Researcher: The target is UPF0102 protein DC011_03305, from the Bacteroidota/Chlorobiota group.

Target sequence: MTTKQELGAIGEATAADYLVDKGWTLLEQNYHFEKSEVDLVAYDGFCIVFVEVKTRQSTEFGYPDEGLSDGQLRRIQKAGAAWIYERKMDPSPTRVDLIGIVMDPGSDLPPVIEHLEGVDR

Starting nanobody, numbered sequentially: QVQLQESGGGLVQAGGSLRLSCAASGRTSGVFAMGWFRQAPGKEREFVATIILAIGLPYYTDSVKGRFTISRDNAKNTVYLQMNSLKPDDTAVYYCAASRSRNMVKMTESDFAYWGQGTQVTVSS

Folding the sequences together gives this model.
């Protein structure tokens, strides 16, 4: 039996590998600012992308098609702004993405990944 | 094939400054980051700084934060390391390195595929 914390960590690693495999650059993981956090920070070639990862074990109805609540989005944007503010880099546009992952860590079946780009738009 | 050429090393008094340059040539189109490692006599080579070329995002080892600044000029395929407030402990051979890895969360020597020949920096007291 996989704990909720263990499932989240596996999902974040899965999302990180997915982004690198599609040619993005992974810049940060598990960034915290005050009570806010960003699961992944990546560069897609155009934008700095702040990524929320939502993971669940497979069920007959379990897939991560939900969006972000307004509160979740505001917290990600706050942490993302802090991440940008503390760094000396070229100005870049930003966005927030959501990656939903459905997996069974005891199975050899591939995870189901749904990547929703620009959920802050 | 990427070739890296360092310059700017030398002898400097403690508290002084040096600026290292590294020019990249060859097939540079897949290089995502460039940076610097250093090796003091009798020690393992250690990470100093790297920069992501596309966005100018720098990363530093703790011992050089606030004293060293990495920058780049993409038009010249060149990165620079401005070293201020130098200490005798900064004495080392400084190596330029280039990476094709897109995972910058861990910065280890194995992520860098291309290396320069090194330039000596000596900081006297």
């Amino acid at each position: 039996m996989t704990t909720k914390q263990e499932l989240g960590a596996i999902g974040e690693a899965t999302a990180a590998d997915y982004l690198v495999d599609k040619g993005w650059t992974l810049l940060e993981q598990n960034y915290h600012f005050e009570k806010s956090e960003v699961d992944l920070v990546a560069y897609d070639g155009f934008c700095i992308v702040f990524v929320e990862v939502k993971t669940r074990q497979s069920t007959e109805f379990g897939y991560p098609d939900e969006g972000l609540s307004d509160g979740q989005l505001r917290r990600i944007q706050k942490a993302g702004a802090a991440w940008i503010y503390e760094r000396k880099m070229d100005p870049s546009p930003t966005r927030v993405d959501l990656i939903g992952i459905v997996m069974d860590p005891g199975s050899d079946l591939p995870p189901v990944i749904e990547h929703l780009e620009g959920v802050d738009r | 094939q990427v070739q890296l050429q360092e310059s700017g090393g030398g002898l400097v008094q403690a508290g002084g400054s040096l600026r290292l340059s590294c020019a990249a040539s060859g097939r540079t189109s897949g290089v995502f980051a460039m940076g610097w490692f250093r090796q003091a006599p009798g020690k393992e080579r250690e990470f100093v700084a790297t920069i992501i070329l596309a966005i100018g995002l720098p990363y530093y080892t703790d011992s050089v934060k606030g004293r060293f600044t990495i920058s780049r000029d993409n038009a010249k395929n060149t990165v620079y390391l401005q070293m201020n407030s130098l200490k005798p402990d900064d004495t080392a051979v400084y190596y330029c390195a280039a990476s094709r890895s897109r995972n910058m969360v861990k910065m280890t020597e194995s992520d860098f595929a291309y290396w320069g020949q090194g330039t000596q920096v000596t900081v006297s007291s």

Modeller: Every structure and binding outcome here is computed rather than measured.

Researcher: What does the first step, R102->E in the binder's CDR3, do?

Modeller: Predicted binding is much weaker, so the starting design remains the reference, our best so far. Arginine lies against target G23, W24 and T25, hydrogen-bonds to the G23 backbone and pairs its own backbone with target L26. Glutamate gives no reliable placement, so blaming its shorter reach or reversed charge is only an inference.

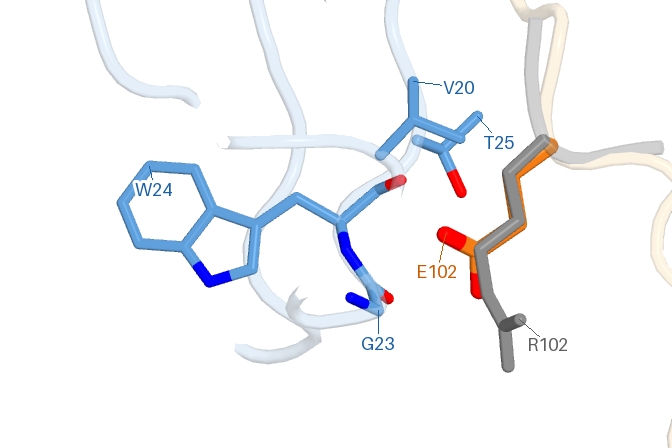
R102->E overlaid on the earlier pose near target G23, W24 and T25, with the old side chain gray, the new orange and the target blue. The close-ups each come from a single predicted structure, whose polar contacts are dashed; a bond that most other predictions lack is treated as absent in the text.

Researcher: And D111->T, also in CDR3?

Modeller: This strengthens predicted binding and becomes the reference. The replacement removes a negative charge, but neither residue consistently meets the target, so contacts don't explain the gain.

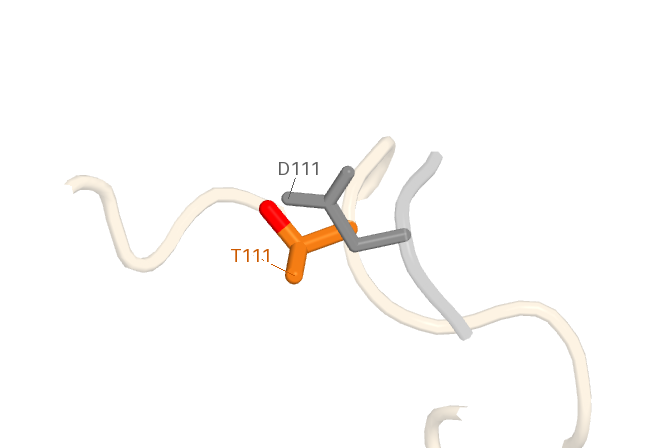
D111->T, with no target residue close enough to draw.

Researcher: With T111 in place, how does R102->S fare?

Modeller: It is predicted to bind far more weakly. Serine keeps the backbone bond to target L26, but trades arginine's G23 bond and G23/W24 packing for a W24 backbone bond and contact with T25. A small side chain probably cannot cover this target loop.

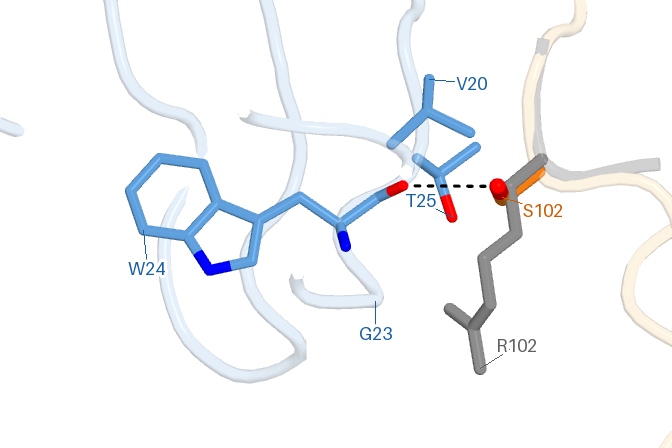
R102->S beside target G23, W24 and T25.

Researcher: What about I55->M in CDR2?

Modeller: Predicted binding weakens sharply. Isoleucine nestles among target L27, Y43 and M89, with a backbone bond to D90. Methionine keeps most of this but meets target I48 instead of M89. Both are hydrophobic, which suggests that shape matters here.

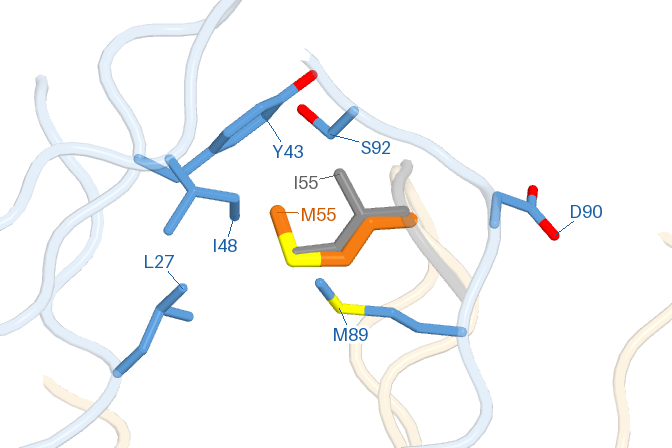
I55->M among target L27, Y43, I48, M89 and D90.

Researcher: And I55->R?

Modeller: Binding is expected to be much weaker. No dependable pose emerges, so the new contacts are unknown. A long, charged side chain plausibly suits isoleucine's hydrophobic patch poorly.

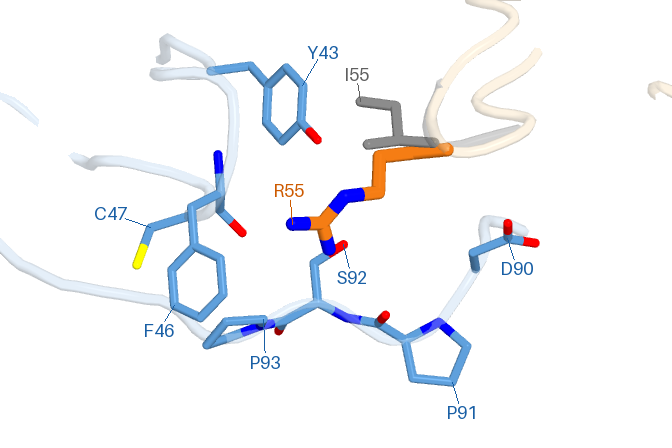
I55->R overlaid on the earlier pose near target Y43, D90 and S92.

Researcher: What happens with V105->M in CDR3?

Modeller: Predicted binding is weaker. Both side chains rest on target L26, E28 and Q29, so the contacts offer no explanation. Compact valine may simply cost less to hold still than flexible methionine.

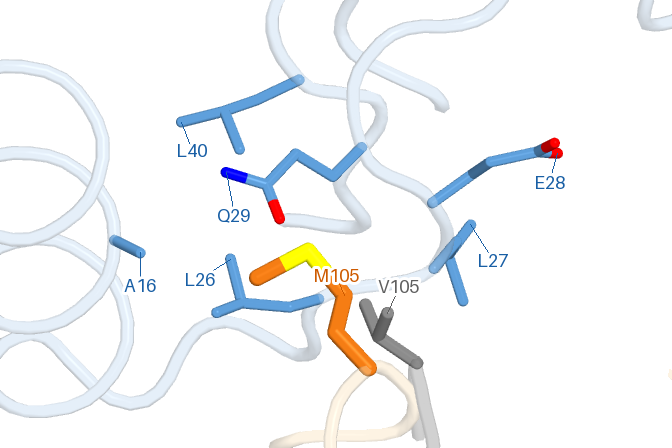
V105->M beside target L26, E28 and Q29.

Researcher: How about N103->W in the same loop?

Modeller: Predicted binding hardly changes, and the reference keeps asparagine, which touches target L26. Tryptophan also reaches target A16, D17 and V20, while binder R102 and M104 gain contacts with target T25. A broader interface is not necessarily a better one.

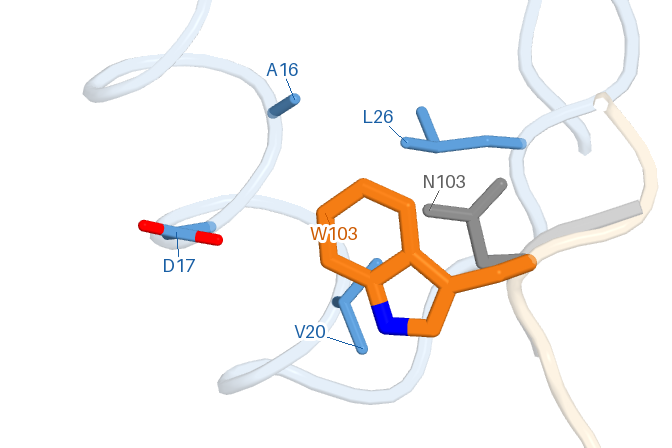
N103->W with target A16, D17, V20 and L26.

Researcher: What does P58->T do in CDR2?

Modeller: It leaves predicted binding about level, so proline stays. Either residue only grazes target K88, and proline's rigid ring seems dispensable.

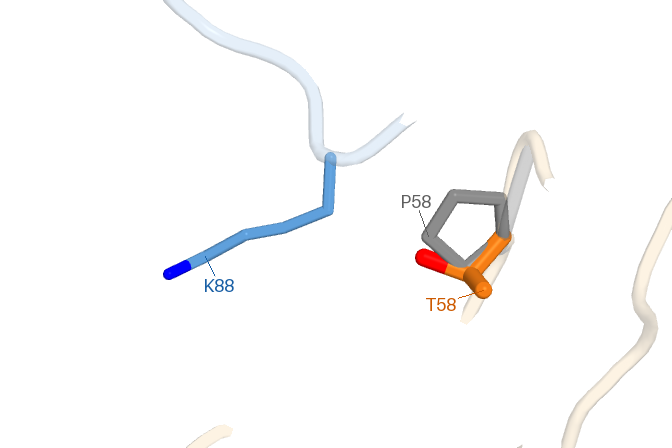
P58->T near target K88.

Researcher: And next door, L57->I?

Modeller: That gives much weaker predicted binding. Leucine sits against target L27, W83, R87 and M89, and isoleucine loses R87. Binder I55 also loses target M89 and its backbone bond to D90, while the salt bridge from binder framework R72 to target D90 disappears. Branching nearer the backbone may shift this whole part of the interface.

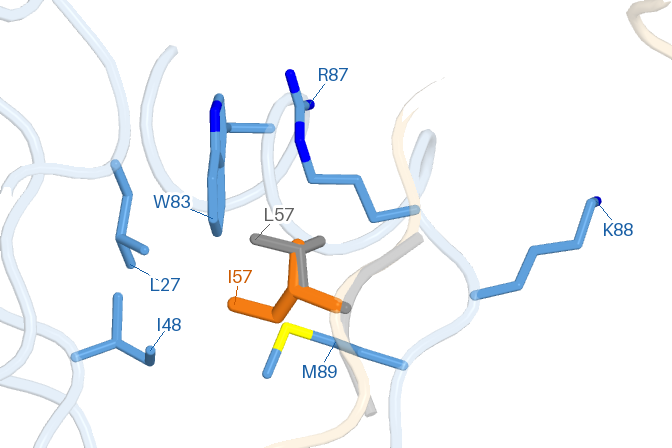
L57->I among target L27, W83, R87 and M89.

Researcher: How does I52->V in CDR2 compare?

Modeller: Predicted binding is stronger, and V52 joins T111 in the reference. Both isoleucine and valine merely brush target L27, but binder M104 now settles against it. Trimming a methyl group may make room for that packing.

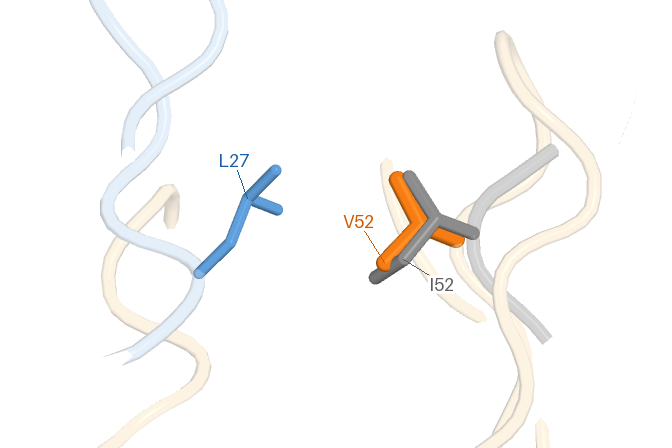
I52->V near target L27.

Researcher: On that reference, what does R102->P do?

Modeller: It weakens predicted binding. The backbone bond to target L26 survives, but arginine's packing along G23, W24 and T25 goes, as do its hydrogen bonds to G23 and T25. As with serine, backbone pairing apparently cannot make up for the long side chain.

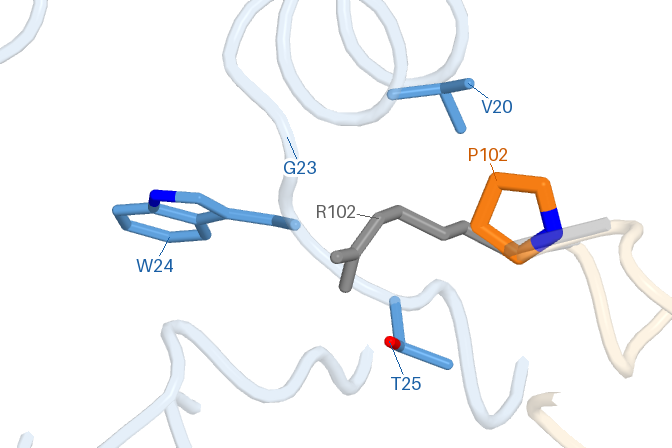
R102->P beside target G23, W24 and T25.

Researcher: And M104->I in CDR3?

Modeller: The prediction is weaker binding. Isoleucine keeps contact with target T25 and the backbone bond to L26 but leaves L27, which binder V52 and V105 now press against. Branching beside the backbone may force a less favorable arrangement.

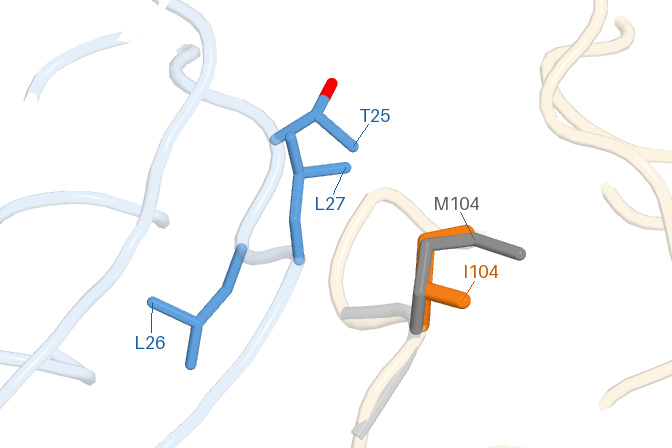
M104->I along target T25, L26 and L27.

Researcher: What comes of F32->I in CDR1?

Modeller: Stronger predicted binding, so I32 enters the reference. Phenylalanine has no lasting target contact, and isoleucine only skims target T25. That hardly explains the gain, though a smaller side chain might help the binder's loops settle.

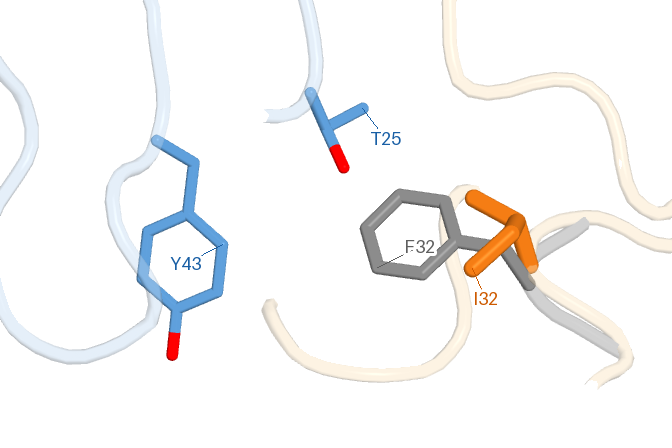
F32->I near target T25 and Y43.

Researcher: What about A113->D in CDR3?

Modeller: Predicted binding is essentially unchanged, and alanine stays. Neither residue steadily engages the target, which may be why the added charge is tolerated.

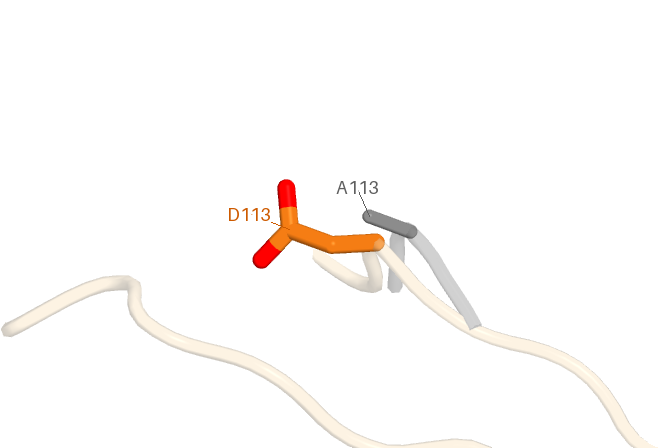
A113->D, with no target residue close enough to draw.

Researcher: Back in CDR2, how does I55->V do?

Modeller: It roughly matches the reference in predicted binding and isn't carried forward. Valine gives up target L27 but retains Y43, M89 and the D90 backbone bond, while binder A54 gains contact with target Y43. Given the methionine and arginine steps, this site seems to prefer a branched hydrophobic residue that meets target M89.

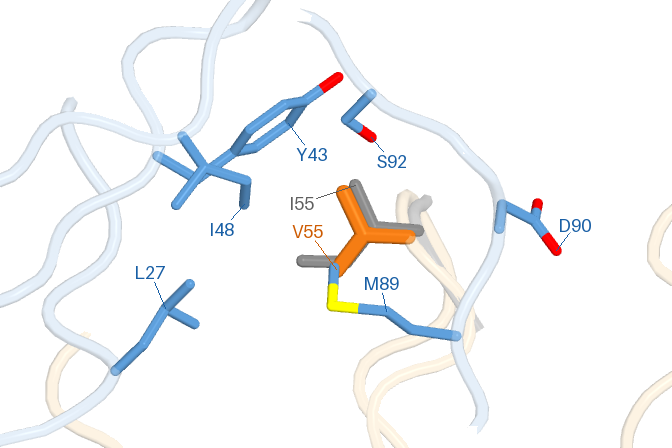
I55->V among target L27, Y43, M89 and D90.

Researcher: And M104->L in CDR3?

Modeller: There is little difference in predicted binding, so methionine remains. Leucine preserves the backbone bond to target L26 and touches T25 instead of L27. Isoleucine also left L27, so its setback more likely reflects where it branches, although the reference differed then.

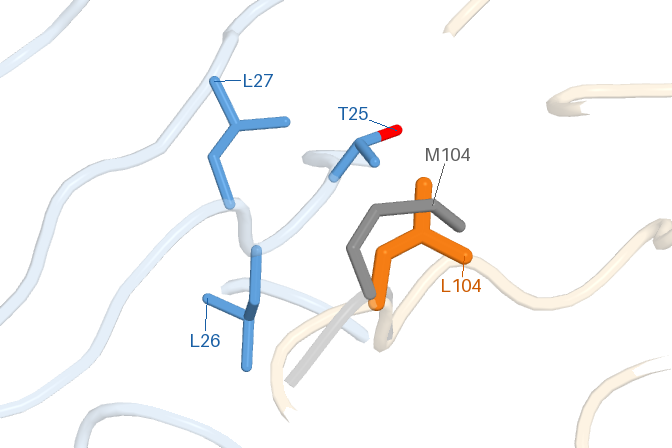
M104->L along target T25, L26 and L27.

Researcher: Which design is best overall?

Modeller: The one carrying F32->I/I52->V/D111->T. Its predicted binding is much stronger than the starting design's, and its interface is confidently modelled.

Final sequence: QVQLQESGGGLVQAGGSLRLSCAASGRTSGVIAMGWFRQAPGKEREFVATIVLAIGLPYYTDSVKGRFTISRDNAKNTVYLQMNSLKPDDTAVYYCAASRSRNMVKMTESTFAYWGQGTQVTVSS

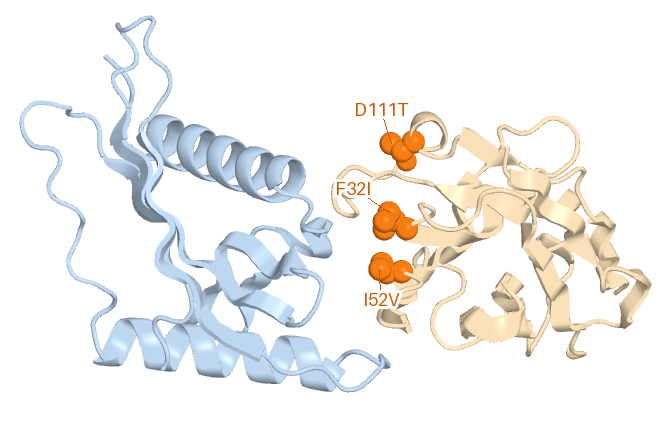
The final complex, with the target pale blue, the binder pale orange and F32->I/I52->V/D111->T as orange spheres.

Researcher: So what does this target want from a binder?

Modeller: The predictions favor a CDR3 whose backbone pairs with the target strand at L26, through binder positions 102 and 104. Arginine at 102 covers target G23 to T25, methionine or leucine suits 104, and compact valine at 105 meets target L26, E28 and Q29.

In CDR2, they favor isoleucine or valine at 55 and leucine at 57, against the hydrophobic surface of target L27, Y43, W83 and M89. Alongside, binder Y59 hydrogen-bonds to the target L27 backbone and binder R72 forms a salt bridge with target D90, though no step tests either.

They argue against glutamate, serine or proline at binder position 102, methionine or arginine at 55, isoleucine at 57 or 104, and methionine at 105. The predicted gains come from binder I32, V52 and T111, which have little or no target contact, so the favored approach is to preserve the main contacts and adjust the residues around them.